User: The target is a RelE/StbE family addiction module toxin: MMELHWTTHAIQDREAIYDYIEANNPSAALALDELFAEKAARLINQPSLGRPGRVPGTREWVAHQNYILVYDVVGRSVRMLRILHAARQWPP

The starting binder is this nanobody: QVQLVESGGGVVQPGRSLRLSCAASGFTISLFTMGWYRQAPGKQRELVAYILSFGDRTRYADSVKGRFTISRDNSKNTMYLQMNSLKPEDTAVYYCARPVSSDGDDHYWGQGTQVTVSS

Here is the predicted structure of the unmutated complex.
Amino acid sequence: MMELHWTTHAIQDREAIYDYIEANNPSAALALDELFAEKAARLINQPSLGRPGRVPGTREWVAHQNYILVYDVVGRSVRMLRILHAARQWPP
Amino acid sequence: QVQLVESGGGVVQPGRSLRLSCAASGFTISLFTMGWYRQAPGKQRELVAYILSFGDRTRYADSVKGRFTISRDNSKNTMYLQMNSLKPEDTAVYYCARPVSSDGDDHYWGQGTQVTVSS
């Protein structure tokens, strides 16, 4: 069984997205953050769900129409690296 | 396997306090938003409070603001609901949950603990 880890940058991304949405719609902010956590947890059992990412060594999963989960797999750990808005230019 | 076990419910008089506990196993509680829900007879289950995985940020239903406090102790993998100034309207089965989006499995729920507030 693989382990799930959220990096500091990924947590910061979650916080920024939550704060942005919560300003106008607290229920939507909660629902979206729950979706991120739930989708990430699926990667424990299905780490190949994402496609090879734009940064070598990473994978990307379009887990929401507007957001992409960026992660890698190192040993027995799935590491959530970033959450990107789908229209966002990344890496900068 | 995910398990959530509530405790601390009971029968109390209006104005008294109770503290509910939710012991989690099978996952690390600090990685997920956790919530307390309640269901009174003949009503739909409703959100009471939640605590986010980051910043220990909390939100409350209007009906319990100022009276209830959600918290967690990550070292014990346990979430709490401190319920002060209880009213008959708070009578319900209280469930702890790890919320899950509509795109996934249903919420992970505990078995529930009954809280009854009556004189």
């Amino acid at each position: 069984m693989m382990e799930l880890h959220w990096t500091t940058h990924a947590i910061q991304d979650r916080e920024a997205i939550y704060d942005y949405i919560e300003a106008n719609n607290p229920s939507a902010a909660l629902a979206l953050d729950e979706l991120f956590a739930e989708k990430a947890a699926r990667l424990i059992n299905q780490p190949s769900l994402g496609r090879p990412g734009r940064v070598p060594g990473t994978r990307e999963w379009v887990a929401h129409q507007n957001y992409i989960l960026v992660y890698d797999v190192v040993g027995r750990s799935v590491r959530m690296l970033r959450i990107l808005h789908a229209a966002r230019q990344w890496p900068p | 396997q995910v398990q959530l076990v509530e405790s601390g419910g009971g029968v109390v008089q209006p104005g008294r306090s109770l503290r509910l506990s939710c012991a989690a196993s099978g996952f690390t509680i600090s990685l997920f938003t956790m919530g307390w829900y309640r269901q009174a007879p003949g009503k739909q289950r409703e959100l009471v409070a939640y605590i986010l995985s980051f910043g220990d940020r909390t939100r409350y239903a209007d009906s319990v603001k100022g009276r209830f406090t959600i918290s967690r102790d990550n070292s014990k993998n346990t979430m709490y609901l401190q319920m002060n100034s209880l009213k008959p309207e708070d009578t319900a089965v209280y469930y702890c949950a790890r919320p899950v989006s509509s795109d996934g499995d249903d919420h992970y729920w505990g078995q529930g603990t009954q809280v009854t507030v009556s004189s």

Which site is in question?

Expert: A mostly helical surface from target Ile11 to Ala41, plus strand residues Leu4 and Trp6. Numbering runs sequentially along each chain, without an antibody scheme. All structures and binding changes here are computed predictions, not measurements.

User: Does p.Ile29Phe with p.His107Tyr improve the binder's complementarity to the target?

Expert: No, predicted binding worsens, so the start remains the running best. Neither design is placed reliably on the target, so contacts cannot explain these CDR1 and CDR3 edits.

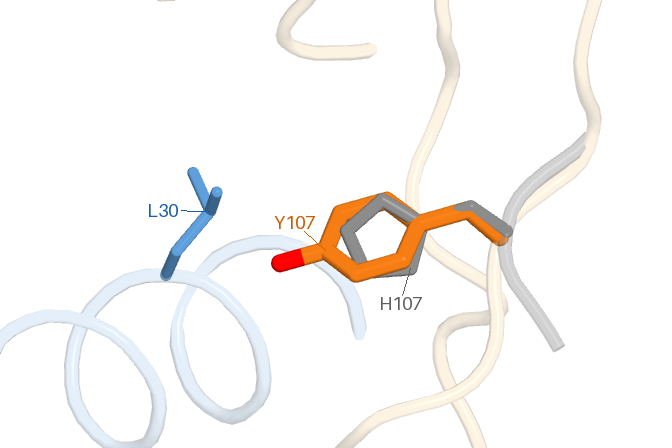
The edit p.His107Tyr near target Leu30, with the old side chain gray, the new one orange and the target blue. Only one of the repeated predictions is pictured each time, with dashes for its possible hydrogen bonds; the text counts only contacts that most of the models share.

User: Does p.Leu31Asn with p.Thr33Ile sacrifice binding strength?

Expert: No, predicted strength improves, and both CDR1 edits carry forward. A defined pose emerges, with a backbone hydrogen bond between binder Asn31 and target Arg14. Binder Ile33 rests against target Leu30, Asp33 and Glu34, with a backbone hydrogen bond to the last. Isoleucine plausibly suits the nonpolar leucine better than threonine does, though either edit could be responsible.

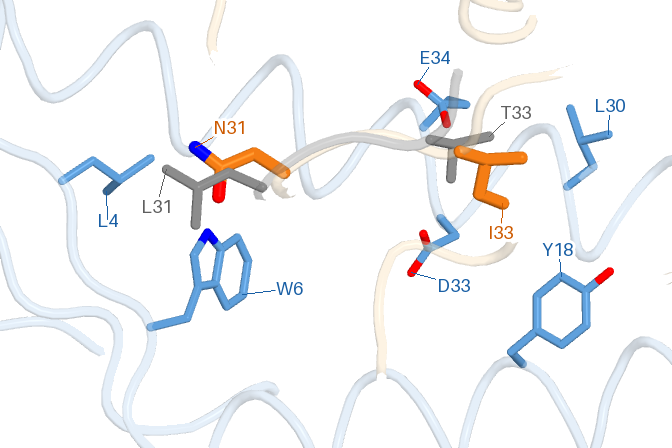
The edits p.Leu31Asn and p.Thr33Ile with target Leu4, Trp6, Tyr18, Leu30, Asp33 and Glu34.

User: Verdict on p.Phe32Ile with p.Val100Asp?

Expert: Highly detrimental in the prediction. Binder Phe32 lies against target Glu34, Ala37 and Glu38, while Val100 in CDR3 grazes both glutamates. The variant has no reliable pose, perhaps because it removes a broad ring and brings an acid near acids.

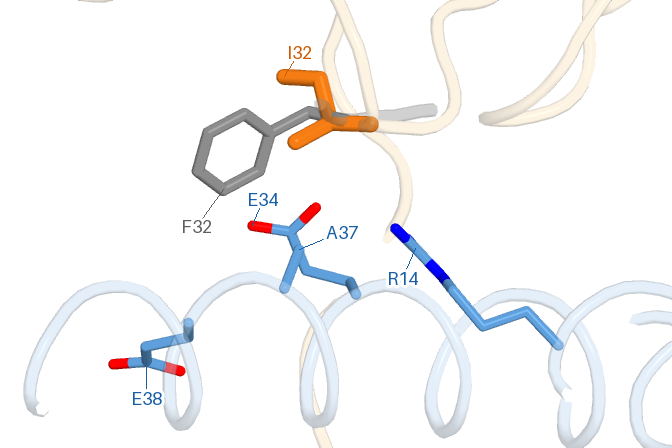
The edit p.Phe32Ile with target Arg14, Glu34, Ala37 and Glu38.

User: Is the variant with p.Ile33Tyr and p.Pro99Lys stronger or weaker than the running best?

Expert: Much weaker, as modelled, with no settled placement. Tyrosine may be too bulky for binder Ile33's spot beside target Leu30. Binder Pro99 only brushes target Glu34 and Glu38, but its rigidity may shape CDR3.

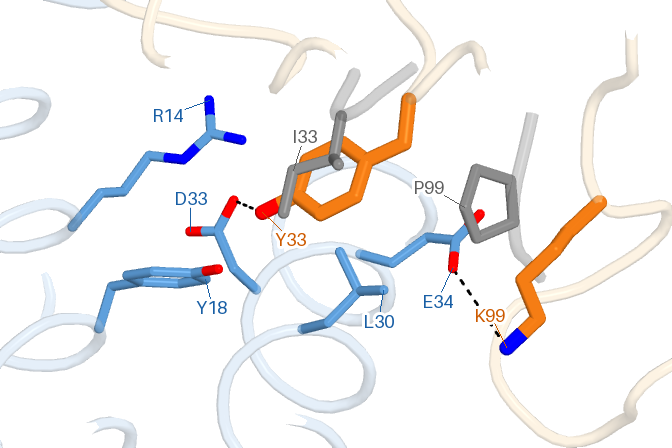
The edits p.Ile33Tyr and p.Pro99Lys with target Arg14, Tyr18, Leu30, Asp33 and Glu34.

User: Would p.Ile33Thr with p.Arg57Glu make it bind any differently?

Expert: Yes, it is expected to bind far more weakly, and its pose becomes uncertain. Binder Arg57 in CDR2 forms salt bridges with target Glu15 and Asp19, which would likely repel glutamate. Threonine also offers less nonpolar surface than Ile33.

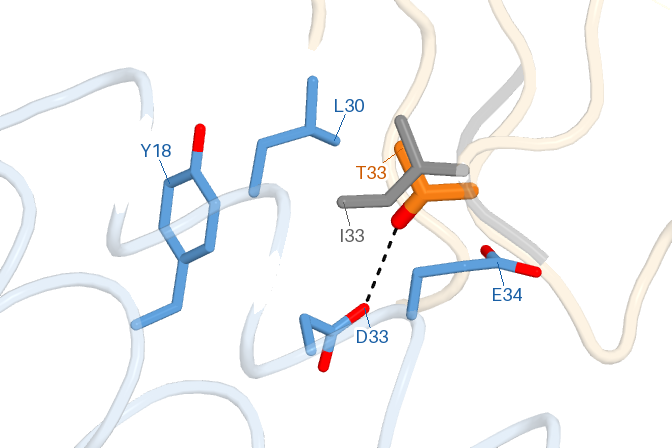
The edit p.Ile33Thr with target Tyr18, Leu30, Asp33 and Glu34.

User: Does p.Arg59Ser with p.Val100Leu improve the fit?

Expert: No, computed binding worsens sharply, leaving no clear pose. Serine cannot reproduce the salt bridge from binder Arg59 in CDR2 to target Glu22. The marginal contacts of binder Val100 say little about leucine's effect.

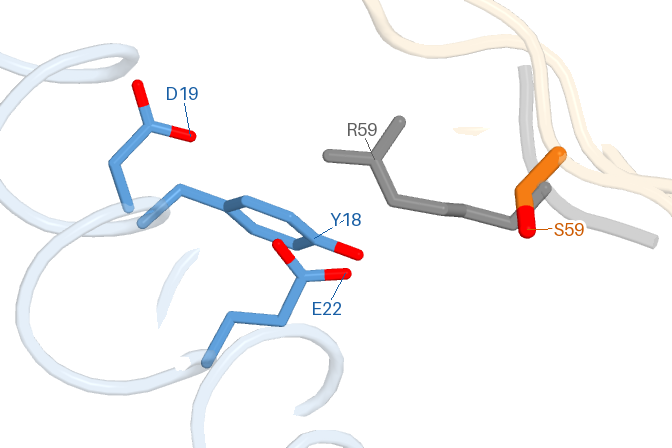
The edit p.Arg59Ser with target Tyr18, Asp19 and Glu22.

User: Does p.Met34Thr with p.Ser102Leu cost binding strength?

Expert: No, predicted strength improves greatly, making this the running best. In CDR3, Ser102 only skims target Ala31, whereas Leu102 settles against target Pro26 and Leu30. Binder position 34, in CDR1, has no consistent contact either way.

Binder Arg98 gains a salt bridge to target Glu38, and Val100 meets target Leu30. Binder Tyr50 loses its hydrogen bond to target Tyr18, and Ser101 leaves target Leu35. Covering a nonpolar patch may drive the gain, but Thr34 could contribute indirectly.

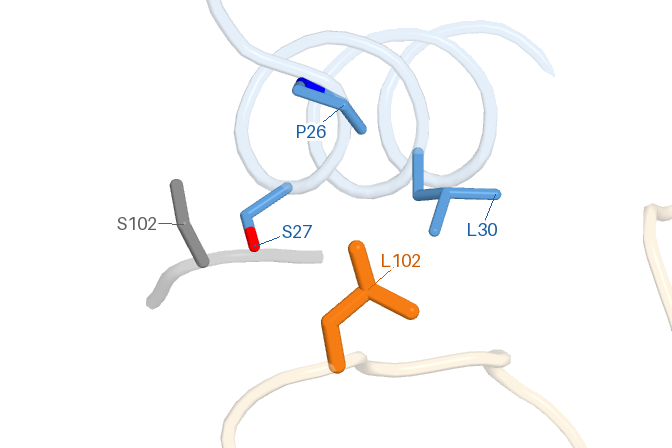
The edit p.Ser102Leu with target Pro26, Ser27 and Leu30.

User: Verdict on p.Ser53Thr with p.Pro99Glu?

Expert: Strongly detrimental, as computed, with no dependable pose. Binder Ser53 in CDR2 hydrogen-bonds to target Arg14 and Asp33, and an added methyl may crowd them. Binder Pro99 now sits against target Glu34, an unpromising neighbor for another acid.

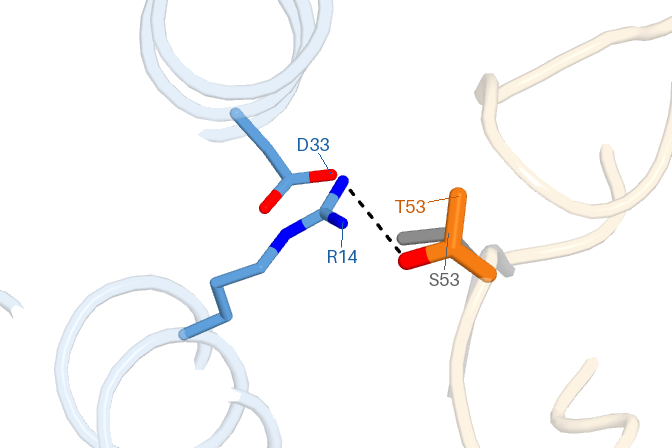
The edit p.Ser53Thr with target Arg14 and Asp33.

User: Is the variant with p.Arg59Lys and p.Arg98Ala stronger or weaker?

Expert: Far weaker by prediction, and its placement is unresolved. Alanine cannot make binder Arg98's salt bridges to target Glu34 and Glu38. Lysine keeps binder Arg59's charge but may reach target Glu22 less well; its own effect is unknown.

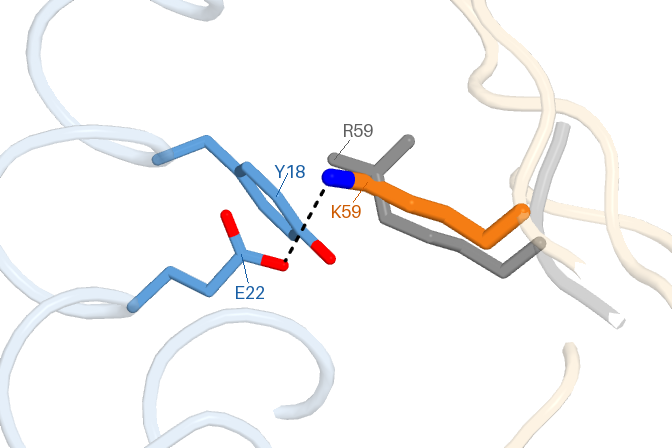
The edit p.Arg59Lys with target Tyr18 and Glu22.

User: Would p.Asn31Trp with p.Phe32Arg change binding?

Expert: Yes, modelled binding is much weaker, without a credible pose. Tryptophan may not fit where binder Asn31 meets target Arg14. Arginine could pair with target Glu34 or Glu38, but gives up the ring that covers them and Ala37.

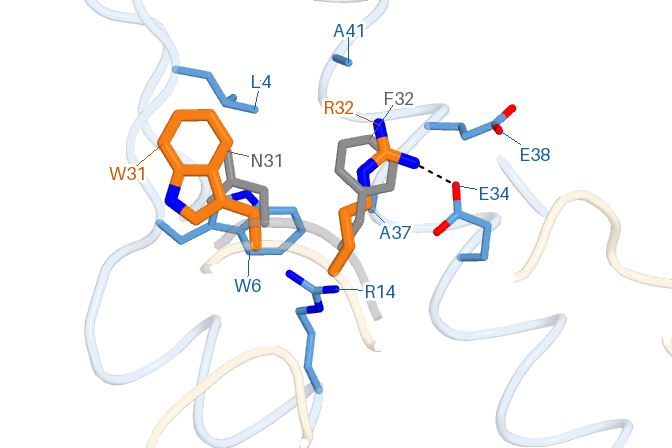
The edits p.Asn31Trp and p.Phe32Arg with target Trp6, Arg14, Glu34, Ala37 and Glu38.

User: Does p.Ile33Thr with p.Leu102Ala improve complementarity?

Expert: No, predicted binding worsens. Binder Ile33 nestles against target Tyr18, Leu30 and Asp33, whereas Thr33 makes only glancing contacts. Binder position 102 leaves target Pro26 and Leu30 for Ala31 and Leu35, adding a backbone hydrogen bond to Ala31.

Other contacts rearrange: binder Tyr50 regains its bond to target Tyr18, but Arg98 loses its bridge to target Glu38. The new contacts apparently fail to compensate.

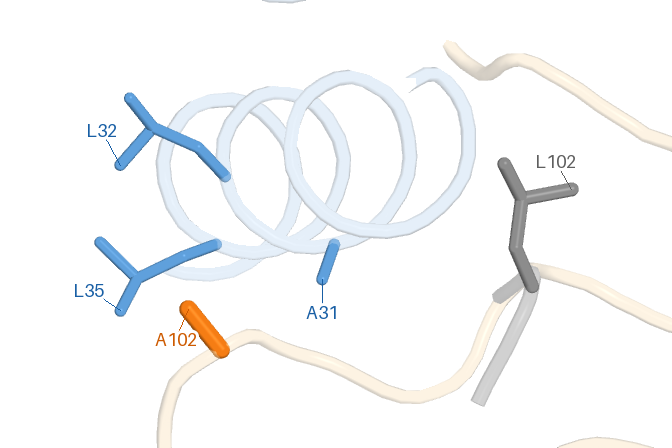
The edit p.Leu102Ala with target Ala31, Leu32 and Leu35.

User: Does p.Asn31Leu with p.Arg57Tyr sacrifice strength?

Expert: Yes, a great deal in the prediction, and the pose is undetermined. Tyrosine lacks the charge binder Arg57 offers target Glu15 and Asp19. Leucine may also disturb binder Asn31's backbone hydrogen bond with target Arg14.

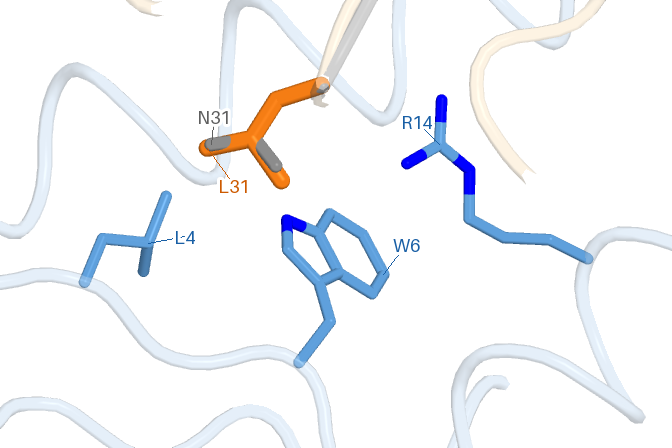
The edit p.Asn31Leu with target Leu4, Trp6 and Arg14.

User: Verdict on p.Phe32Leu with p.Arg57Gln?

Expert: Very detrimental to computed binding, with no trustworthy placement. Glutamine is polar but cannot replace binder Arg57's salt bridges, and leucine may cover target Glu34, Ala37 and Glu38 less well than a flat ring.

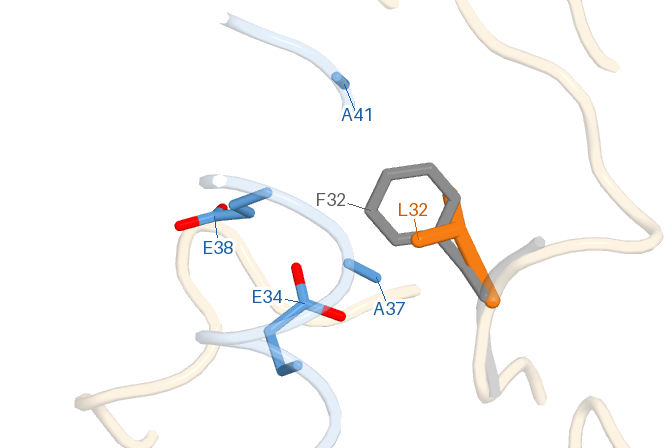
The edit p.Phe32Leu with target Glu34, Ala37, Glu38 and Ala41.

User: Is the variant with p.Phe54Lys and p.Arg57Asn stronger or weaker?

Expert: Much weaker, as predicted, and the pose shifts. Binder Phe54 in CDR2 leans on target Arg14, Glu15 and Tyr18, while Lys54 finds no lasting partner. Binder position 57 trades its salt bridges for a faint contact with target Tyr20. Binder Phe32, Pro99 and Val100 also lose packing, suggesting that CDR2 helps position the other loops.

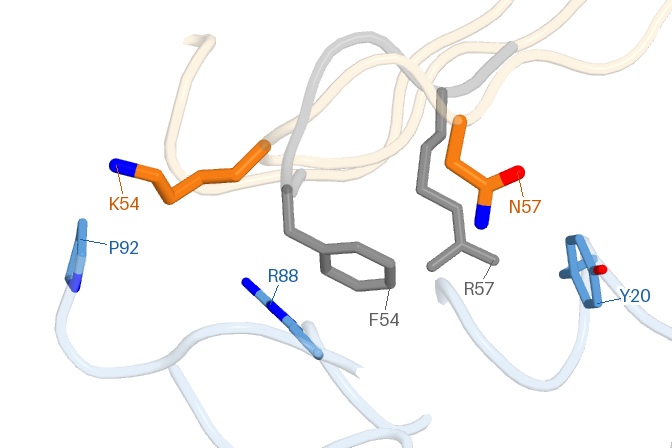
The edits p.Phe54Lys and p.Arg57Asn with target Tyr20, Arg88 and Pro92.

User: Would p.Phe32Leu with p.Tyr50Phe alter binding?

Expert: Yes, expected binding is far weaker, and no clear pose remains. Binder position 32 again loses its ring. Binder Tyr50 in CDR2 contacts target Leu30, which phenylalanine could also do, so suspicion falls on Leu32, though neither edit is isolated.

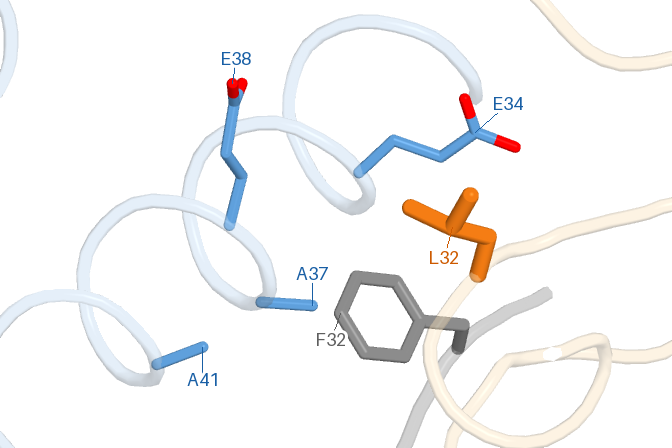
The edit p.Phe32Leu with target Glu34, Ala37, Glu38 and Ala41.

User: Does p.Ser30Arg with p.Phe32Tyr improve complementarity?

Expert: Yes, predicted binding improves, and both CDR1 edits join the running best. Binder Tyr32 keeps the ring's contacts with target Glu34, Ala37 and Glu38 and adds a hydrogen bond to Glu38. Binder Arg30 just reaches target Ile11, where Ser30 has no steady contact. The hydrogen bond is a plausible cause, but extra positive charge near an acidic surface may also help.

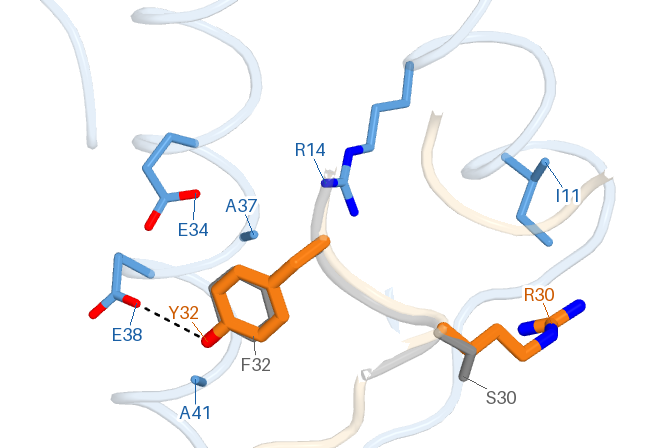
The edits p.Ser30Arg and p.Phe32Tyr with target Ile11, Arg14, Glu34, Ala37 and Glu38.

User: Does p.Asn31Leu with p.Ile33Thr give up strength?

Expert: Yes, modelled strength falls steeply, and the pose is no longer defined. Restoring these starting residues suggests that binder Asn31's link to target Arg14, Ile33's packing around target Leu30, or both, still matter despite the later gains.

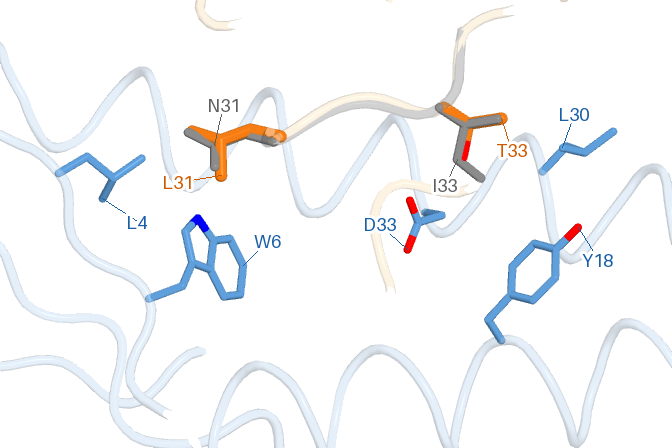
The edits p.Asn31Leu and p.Ile33Thr with target Leu4, Trp6, Tyr18, Leu30 and Asp33.

User: Which design is best overall?

Expert: The one carrying p.Ser30Arg, p.Leu31Asn, p.Phe32Tyr, p.Thr33Ile, p.Met34Thr and p.Ser102Leu. It is predicted to bind far better than the start, with a confidently modelled interface.

Its sequence is: QVQLVESGGGVVQPGRSLRLSCAASGFTIRNYITGWYRQAPGKQRELVAYILSFGDRTRYADSVKGRFTISRDNSKNTMYLQMNSLKPEDTAVYYCARPVSLDGDDHYWGQGTQVTVSS

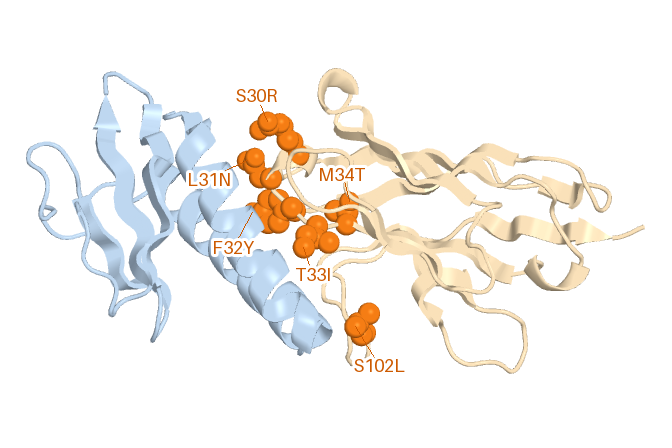
The whole complex, with the target pale blue, the binder pale orange and side chains that differ from the start as orange spheres.

User: What does this target want from a binder?

Expert: The predictions favor nonpolar packing flanked by positive charges. Binder Ile33, Tyr50, Val100 and Leu102 gather around target Leu30, Leu52 meets target Tyr18, and Phe54 covers target Trp6, Ile11 and Arg14. Binder Arg57 pairs with target Asp19, Arg59 with target Glu22, and Arg98 with target Glu34 and Glu38. In CDR1, they favor asparagine at 31, an aromatic ring at 32, and a midsized hydrophobic residue at 33.

Because the edits come in pairs, single-position lessons remain inferences. The predictions argue against removing those arginines, placing acids at binder positions 57, 99 or 100, losing the rings at 32 or 54, putting large hydrophobic residues at 31, or trimming the side chains at 33 and 102.